Mutations in a nanobody modelled against a Tepidibacillus KOW domain-containing protein

Target, a KOW domain-containing protein from Tepidibacillus: MIKEQPLLNIGEIVEILTGREKGKYGVIIGKENDRYIFIADGDKRKFDQPKRKNIRHIRATGYISKEIVDSLDKNGKVTNAKLRYVLQDYLSNRLPLDEEKGE

Starting binder, a nanobody of 118 residues: QVQLVESGGGLVQAGGSLRLSCAASGSIFSTHPMGWYRQAPGKQRDFLAVIAIGGSTDYADSVKGRFTISRDNAKNTAYLQMNSLKVEDTAVYYCAAIGFGRKGPNYWGQGTQVTVSS

Co-folded model of the target and the binder:
């Protein structure tokens, strides 16, 4: 049986692909197992109330926040303000990822 | 080392109810989401429910509407209320505390047997 390798890292910014928050972004703060992770954004999904998501319902951006990783490694937690800042900074400085597929 | 202890398992007739408890150390309980899982012989451990530190919950589709997870912060205890039990719910039930970050381990209890007879 082929075991899929996790494509996602703690502290990585991801786009949510399904559900009510489709198109929104969050930060991976925990991994339950190879298939499920916990995501927070410091706003509606605060650190102490993260969303459990199947990895197939999110898309990796490739951006891993050192500030988030360091906070989690050092303190076991991260502030909601830091989550909001990291996401806002990422979104303000990125090029649009989803160009139209003019097919 | 194990810091979680499940209790409340046992034999129950189909259609009945049972409440499981998971006592945790205060340091683990106050810093971790708490979850319930189960494993029948020869099968993989299945997710059932999780409750975040702030109280938000998520459930597996197979138990939604029948099982309710809760937490009592004063007692450092998570609960799983199981209603309308079926023979297919027979399994060893495990409590877990979910670690965050790259260095946060998950913690598991020893398990408690639930047997549902017809």
């Amino acid at each position: 049986m082929i075991k899929e390798q996790p494509l996602l890292n703690i502290g990585e910014i991801v786009e949510i692909l399904t559900g009510r928050e489709k198109g929104k972004y969050g930060v991976i703060i925990g991994k339950e197992n190879d298939r499920y992770i916990f995501i927070a954004d410091g706003d509606k999904r605060k650190f102490d109330q993260p969303k459990r998501k199947n990895i197939r319902h999110i898309r990796a951006t490739g951006y891993i926040s050192k500030e988030i990783v360091d906070s989690l490694d050092k303190n076991g937690k991260v502030t909601n303000a830091k989550l909001r800042y990291v996401l806002q900074d990422y979104l303000s400085n990125r090029l649009p990822l989803d160009e139209e597929k003019g097919e | 080392q194990v810091q979680l202890v499940e209790s409340g398992g046992g034999l129950v007739q189909a259609g009945g109810s049972l409440r499981l408890s998971c006592a945790a150390s205060g340091s683990i309980f106050s810093t971790h989401p708490m979850g319930w899982y189960r494993q029948a012989p020869g099968k993989q451990r299945d997710f059932l429910a999780v409750i975040a530190i702030g109280g938000s919950t998520d459930y597996a589709d197979s138990v939604k509407g029948r099982f309710t997870i809760s937490r009592d912060n004063a007692k450092n205890t998570a609960y799983l209320q199981m209603n309308s039990l079926k023979v297919e719910d027979t399994a060893v039930y495990y409590c877990a505390a979910i670690g965050f970050g790259r260095k946060g381990p998950n913690y598991w209890g020893q398990g408690t047997q639930v047997t549902v007879s017809s």

The site on the target comprises strand residues Ile29, Gly30, Lys31, Glu32, Phe38 and Arg52, loop residues Ile10, Asp48, Gln49 and Pro50, and helix residues Val69, Leu72 and Asp73. The starting binder's CDR2 meets the Asp48 loop, while its CDR3 lies across the strands and reaches the helix. From the binder's framework, Tyr37 hydrogen-bonds to target Glu32, and Phe47 rests against target Arg52.

All structures and effects described here are computed, and none has been confirmed by experiment. Numbering is sequential along each chain and follows no antibody scheme. Every mutation is in the binder, and each candidate is built from and compared with the current lead, initially the starting design.

Candidate 1. Combining Ser56 to Asn in CDR2 with Ile98 to Met and Arg102 to Met in CDR3 is predicted to strongly disfavor binding. In the lead, Ser56 touches target Gln49, Ile98 lies against target Phe38, and Arg102 forms a salt bridge with target Asp73. Methionine cannot keep that bridge, which may contribute, but the variant has no reliable pose and the effects cannot be separated. The lead is unchanged.

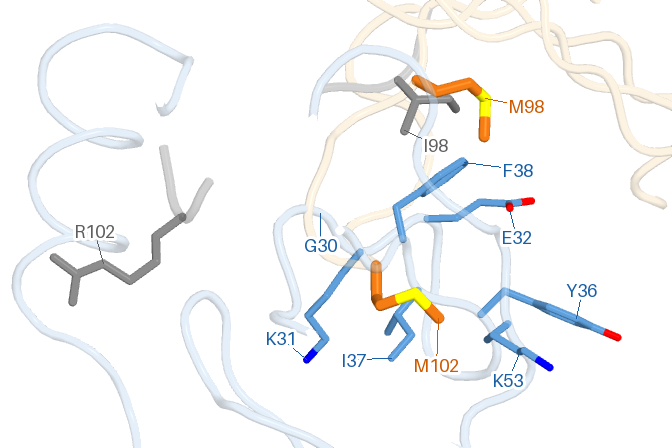
Arg102 to Met and Ile98 to Met, overlaid on the earlier design's pose near target Glu32, Tyr36 and Phe38, with old side chains gray, new ones orange and target residues blue. Only one of the repeated predictions is pictured each time, with dashes for its possible hydrogen bonds; only those that persist from model to model count as bonds in the text.

Candidate 2. In simulations of the complex, the variant with Ile53 to Phe in CDR2 and Gly101 to Ala in CDR3 is predicted to bind less favorably than the current lead. Both original residues form backbone-to-backbone hydrogen bonds, Ile53 with target Asp48 and Gly101 with target Ile29. Added bulk might hinder such close approaches, although the variant's placement is too uncertain to show this. Neither mutation is kept.

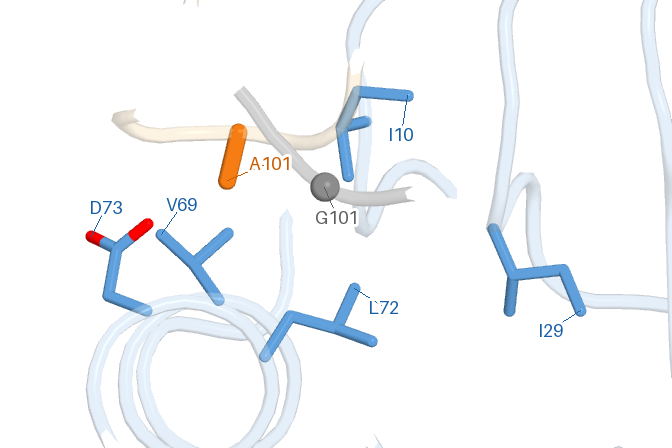
Gly101 to Ala, with target Ile10, Ile29, Val69 and Leu72.

Candidate 3. With Val50 to Lys and Ser56 to Asn, both in CDR2, the binder is expected to bind much less strongly. Val50 only grazes target Phe38 and Arg52, and Ser56 sits against target Gln49. A lysine here would bring positive charge near the target's arginine, a plausible liability, but no dependable pose emerges and neither mutation is tested alone. The lead stands.

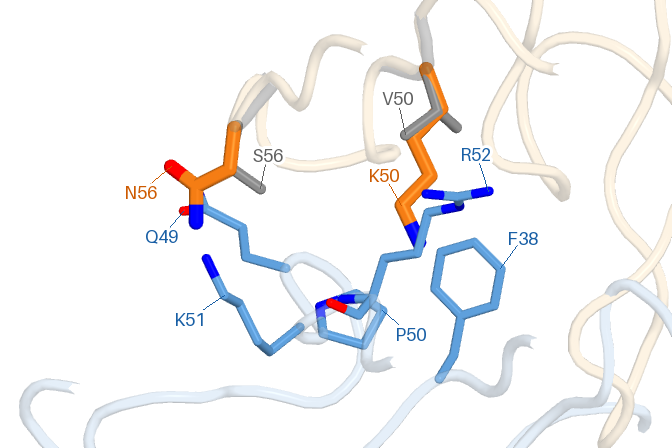
Val50 to Lys and Ser56 to Asn, overlaid on the earlier design's pose near target Phe38, Gln49 and Arg52.

Candidate 4. Gly101 to Ser together with Asn106 to Leu, both in CDR3, disfavors binding in the model. The lead's Gly101 bonds to the backbone of target Ile29, and its Asn106 to the backbone of target Glu32. Serine adds a side chain where there was none, and leucine's side chain cannot hydrogen-bond. Either could matter, as the new contacts are unresolved, and both mutations are dropped.

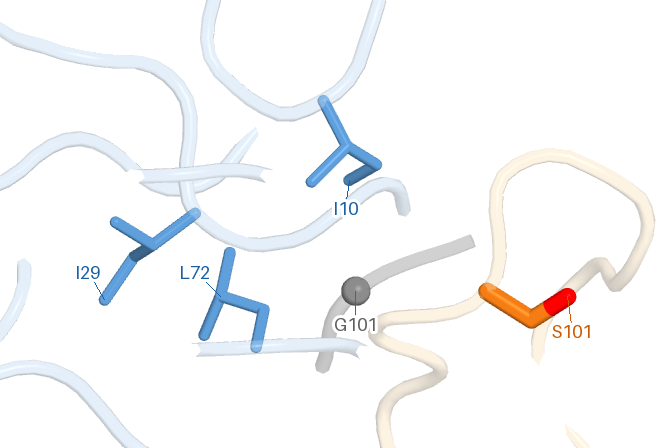
Gly101 to Ser, with target Ile10, Ile29 and Leu72.

Candidate 5. The variant carrying only Asp58 to Trp, in CDR2, is computed to bind far less favorably than the current lead. Asp58 makes only marginal contact with target Arg52, so the existing contacts do not explain a loss this large, and the variant cannot be placed with confidence. The acid may complement the arginine's charge, or the indole ring may not fit. Asp58 is retained.

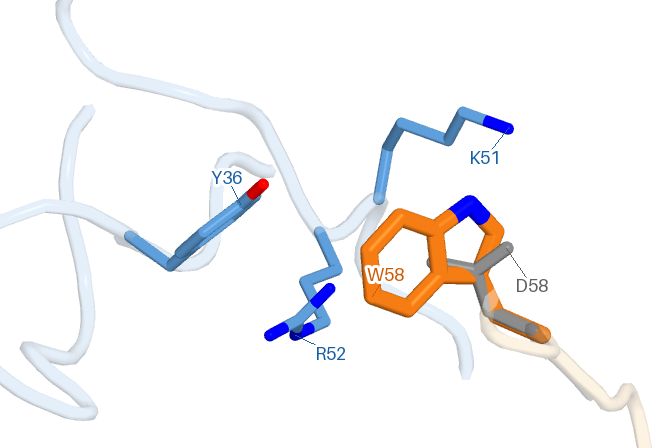
Asp58 to Trp, overlaid on the earlier design's pose near target Tyr36, Lys51 and Arg52.

Candidate 6. If the binder receives Gly55 to Asn and Asp58 to Ser in CDR2, plus Lys103 to Arg in CDR3, it is predicted to bind much more weakly. Gly55 has no persistent partner, Asp58 brushes target Arg52, and Lys103 lies against target Asp73. Arginine preserves the charge at 103, whereas serine, like tryptophan, removes it at 58. That shared loss is suggestive, but there is no trustworthy pose to support it. The lead is unchanged.

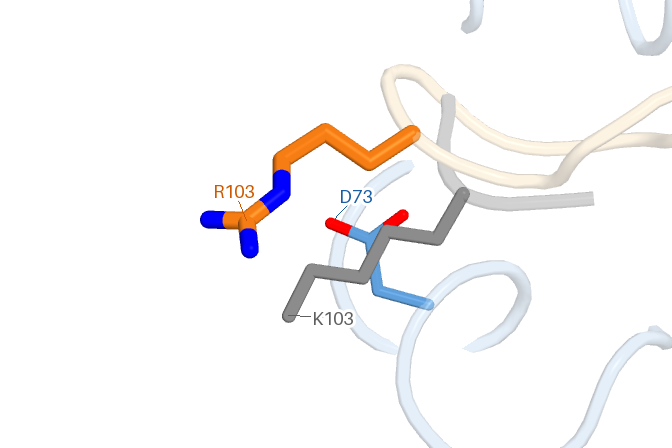
Lys103 to Arg, with target Asp73.

Candidate 7. Pairing Ile53 to Leu in CDR2 with Gly99 to Ile in CDR3 is predicted to disfavor binding. Ile53 lies against target Asp48 and bonds to its backbone, while Gly99 skims target Gly30. Leucine changes shape without changing size, whereas isoleucine at 99 adds a branched group close to the strand. Crowding is conceivable, but the variant's pose is undetermined. Neither mutation is carried forward.

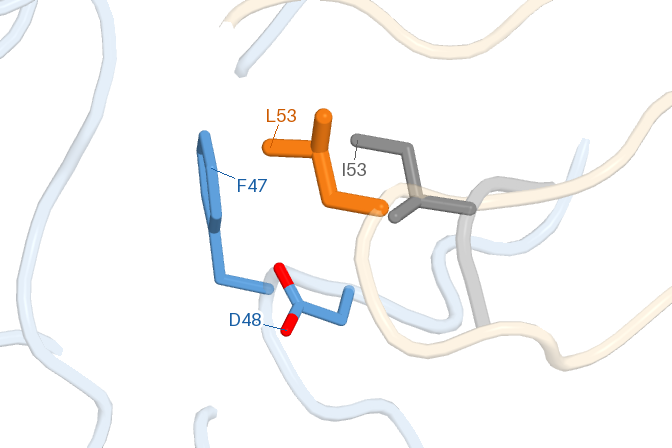
Ile53 to Leu, with target Phe47 and Asp48.

Candidate 8. In simulations, the variant with Gly101 to Ala alone is predicted to bind far less favorably than the current lead and adopts no well-defined pose. The backbone bond to target Ile29 may depend on the close approach or unusual backbone angles that glycine allows, which fits the predicted losses in candidates 2 and 4. The contacts do not explain why alanine fares worse alone than alongside Phe53. Gly101 stays.

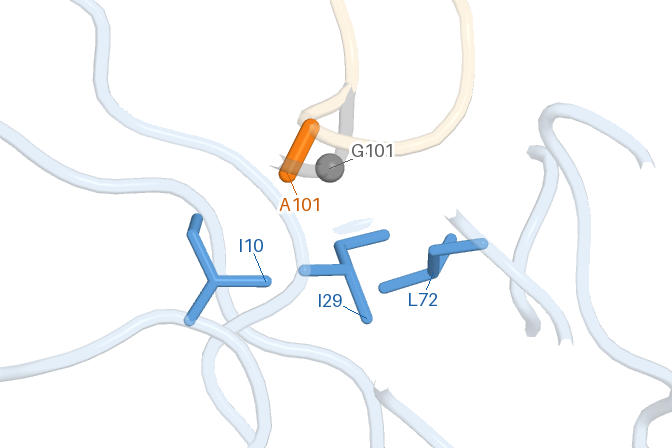
Gly101 to Ala, overlaid on the earlier design's pose near target Ile10, Ile29 and Leu72.

Candidate 9. With Ala52 to Pro in CDR2, and Phe100 to Trp and Lys103 to Tyr in CDR3, the binder is expected to bind less strongly. Ala52 lightly touches target Asp48, Gln49 and Pro50, and Phe100 covers target Ile29, Gly30, Phe38 and Phe47. Proline constrains the backbone, tryptophan needs more room, and tyrosine removes a positive charge beside target Asp73. Without a credible pose, none can be singled out, and the lead stands.

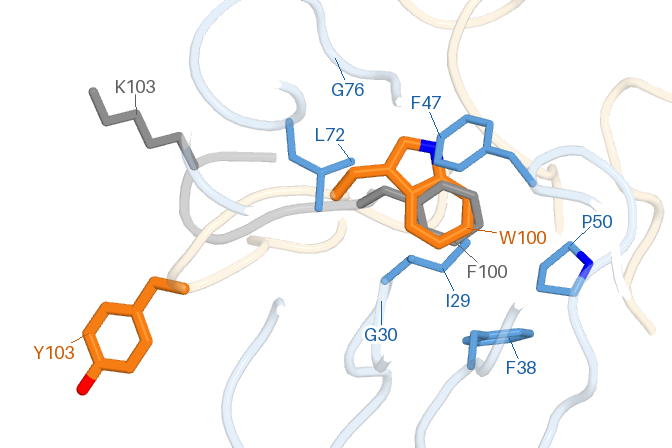
Phe100 to Trp and Lys103 to Tyr, with target Ile29, Phe38, Phe47 and Leu72.

Candidate 10. Gly54 to Asp in CDR2 combined with Arg102 to Gly in CDR3 strongly disfavors binding in the model. The backbone of Gly54 hydrogen-bonds to target Asp48 and Gln49, so aspartate would bring like charges together. Glycine at 102 gives up the salt bridge to target Asp73 and the contact with target Ile10 and Val69. Both explanations are inferences, since the complex is poorly defined. Both mutations are discarded.

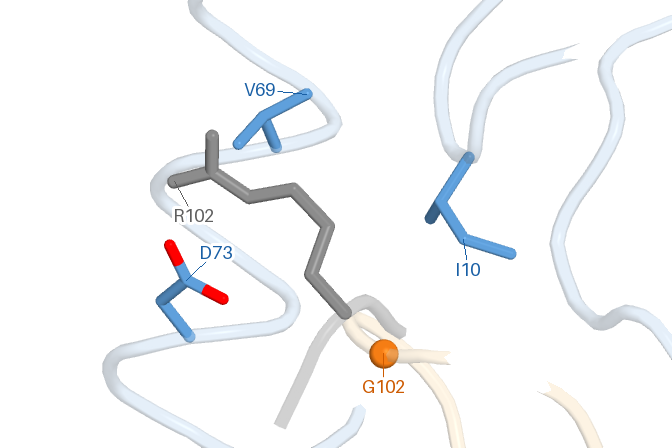
Arg102 to Gly, with target Ile10, Val69 and Asp73.

Candidate 11. The variant with Ile53 to Glu in CDR2 and Arg102 to Asp in CDR3 is computed to bind far less favorably than the current lead. Each mutation places an acid where the lead touches a target acid, Asp48 for position 53 and Asp73 for position 102. Repulsion at either is a reasonable interpretation, though no reliable pose is available to check it. The lead is unchanged.

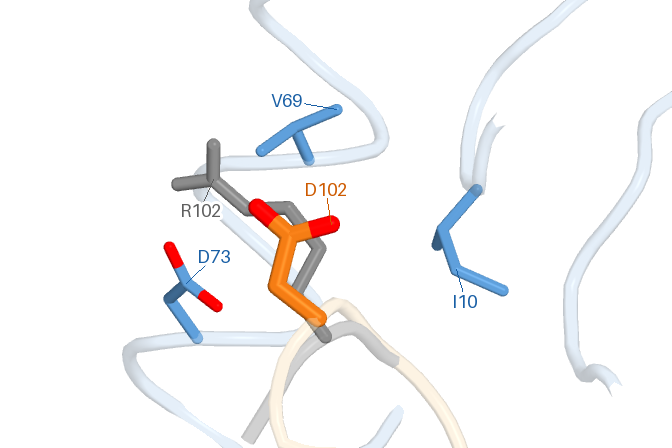
Arg102 to Asp, with target Ile10, Val69 and Asp73.

Candidate 12. If CDR3 receives Arg102 to Ser, Lys103 to Tyr and Asn106 to Asp, the binder is predicted to bind less strongly. The positive charges beside target Asp73 disappear, and an acid replaces the amide bonded to the backbone of target Glu32. The new contacts are uncertain, and the mutations are not kept. Every replacement of Arg102 so far accompanies a predicted loss, though always with other mutations present.

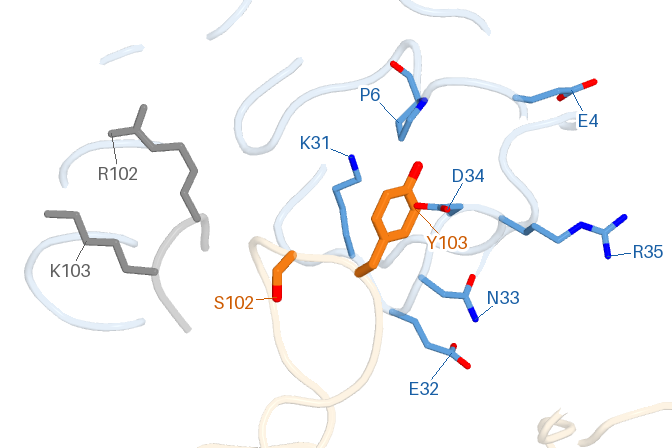
Lys103 to Tyr and Arg102 to Ser, overlaid on the earlier design's pose near target Lys31, Glu32 and Asp34.

Candidate 13. Combining Ile53 to Thr and Ser56 to Asn in CDR2 with Phe100 to Met in CDR3 is predicted to favor binding. Asn56 keeps the contact with target Gln49 and adds a hydrogen bond to the backbone of target Pro50. Flexible, nonpolar Met100 still covers target Ile29, Gly30 and Phe38, but no longer target Phe47. Thr53 loses the backbone bond to target Asp48 and only grazes it. The new Asn56 bond may help, but it is not isolated, and the same mutation appears in candidates 1 and 3. All three mutations pass into the new lead.

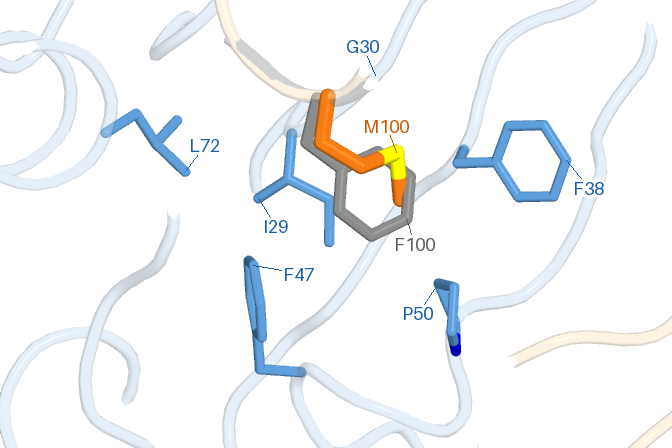
Phe100 to Met, with target Ile29, Gly30, Phe38 and Phe47.

Candidate 14. In simulations, the Ala52 to Val variant is predicted to bind more favorably than the current lead. Where alanine in this CDR2 position merely brushes target Asp48 and Pro50, valine sits firmly against target Phe38, Gln49 and Pro50. Neighboring Thr53 also gains a hydrogen bond to the backbone of target Asp48. The larger nonpolar group probably fills space beside the phenylalanine and proline rings and steadies the loop. This variant becomes the lead.

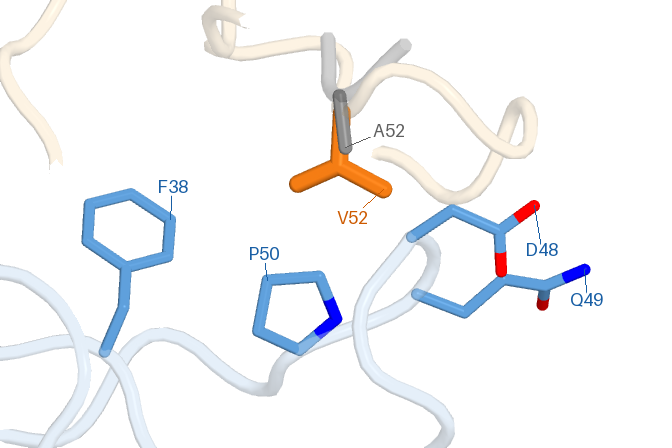
Ala52 to Val, with target Phe38, Asp48, Gln49 and Pro50.

Candidate 15. With Asn56 to Ser, a return to the starting residue, the binder is expected to bind about as strongly as before. In the Val52 lead, Asn56 lacks its bond to target Pro50 and only skims target Arg45 and Gln49. Serine hydrogen-bonds to Gln49 through both backbone and side chain, without a clear predicted gain. Either small polar residue seems acceptable in this setting, and the lead keeps Asn56.

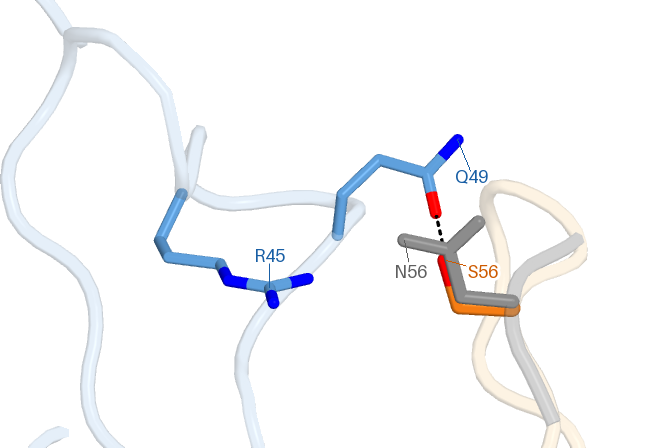
Asn56 to Ser, with target Arg45 and Gln49.

Candidate 16. Val52 to Met in CDR2 together with Asn106 to Asp in CDR3 favors binding in the model. Met52 stays against target Phe38 and Pro50 but leaves Gln49, and Asp106 loses the bond to the backbone of target Glu32 without finding another steady partner. Elsewhere, binder Asn56 regains its bond to target Pro50, binder Asp58 settles against target Arg52, and binder Pro33 loses contact with target Phe38. A better-seated CDR2 may account for the gain, although neither mutation is tested alone. Both enter the new lead.

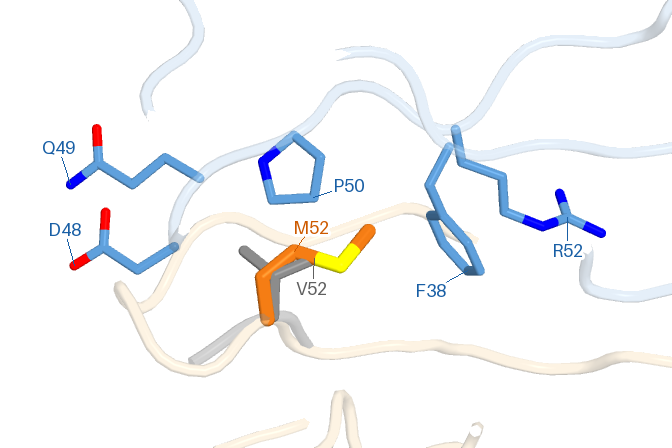
Val52 to Met, with target Phe38, Gln49, Pro50 and Arg52.

Candidate 17. The Asn56 to Ser variant, now made alongside Met52 and Asp106, is computed to bind far less favorably than the current lead. Serine still touches target Gln49 but lacks the hydrogen bond to the backbone of target Pro50. Binder Met52 gains contact with Gln49, while binder Lys103 loses contact with target Asp73. The contrast with candidate 15 suggests that asparagine matters when the surrounding loop lets it reach Pro50. Asn56 is retained.

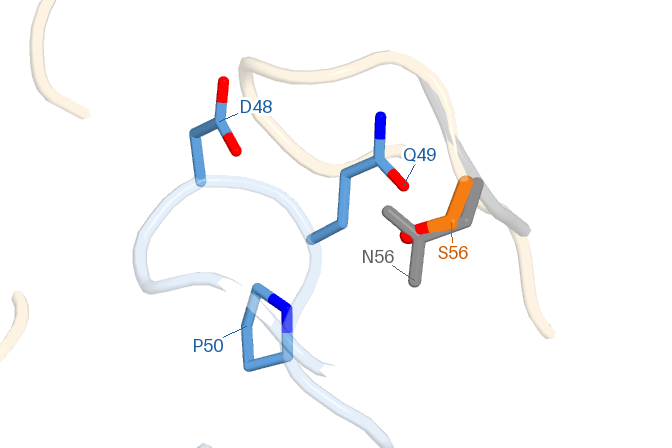
Asn56 to Ser, with target Asp48, Gln49 and Pro50.

Candidate 18. If the binder receives Val50 to Leu and Gly54 to Ala in CDR2, plus Ile98 to Val in CDR3, it is predicted to bind much less strongly. Val50 grazes target Arg52, Gly54 bonds to the backbone of target Asp48, and Ile98 lies against target Glu32 and Phe38. Added bulk in CDR2 or a shorter side chain at 98 could each spoil the fit, but the variant's pose is too uncertain to tell. The lead stands.

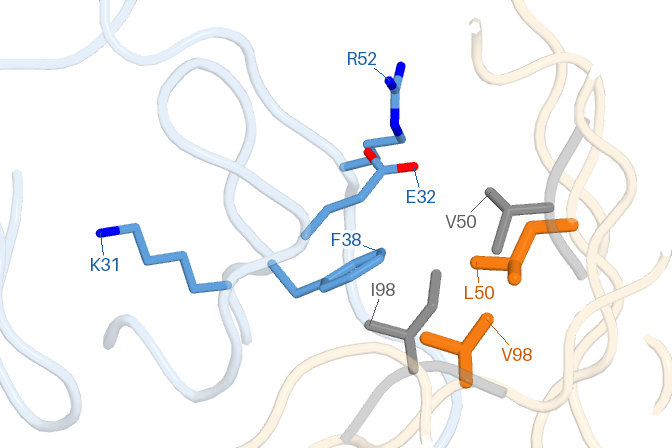
Ile98 to Val and Val50 to Leu, with target Glu32, Phe38 and Arg52.

The best design overall is candidate 16, which differs from the start by Ala52 to Met, Ile53 to Thr, Ser56 to Asn, Phe100 to Met and Asn106 to Asp. It is predicted to bind far more favorably than the starting binder, and its interface is modelled with confidence.

Final binder: QVQLVESGGGLVQAGGSLRLSCAASGSIFSTHPMGWYRQAPGKQRDFLAVIMTGGNTDYADSVKGRFTISRDNAKNTAYLQMNSLKVEDTAVYYCAAIGMGRKGPDYWGQGTQVTVSS

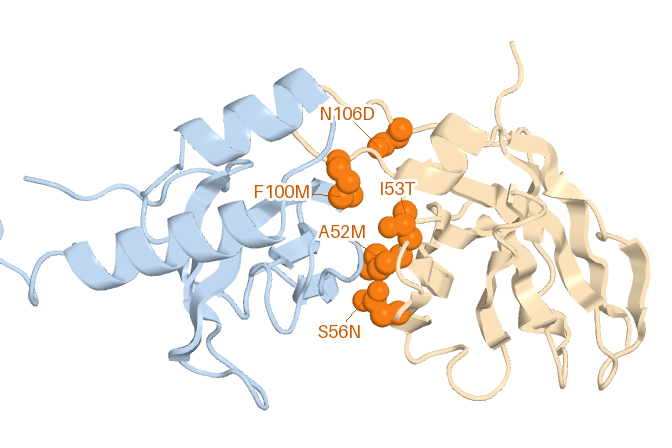
The whole final complex, with the target pale blue, the binder pale orange and side chains that differ from the start as orange spheres.

For this target, the predictions favor nonpolar side chains around its Phe38, supplied by binder Met52, Ile98 and Met100, with the last also covering target Ile29 and Gly30. At position 52, valine improves on alanine, and methionine appears in the best design. The backbone of the target's loop offers hydrogen-bond partners, Asp48 for binder Thr53 and Gly54, and Pro50 for binder Asn56, whose value depends on the rest of the design. Complementary charges flank this core: binder Asp58 forms a salt bridge with target Arg52, and binder Arg102 with target Asp73, beside binder Lys103. Framework residues Tyr37 and Phe47 keep their contacts with target Glu32 and Arg52.

The clearest changes to avoid, each predicted to be costly on its own, are alanine in place of Gly101, tryptophan in place of Asp58, and serine in place of Asn56 once that residue bonds to target Pro50. On weaker evidence from combined mutations, the predictions also argue against replacing Arg102, enlarging Val50, Gly54 or Gly99, and placing acids opposite the target's Asp48 or Asp73.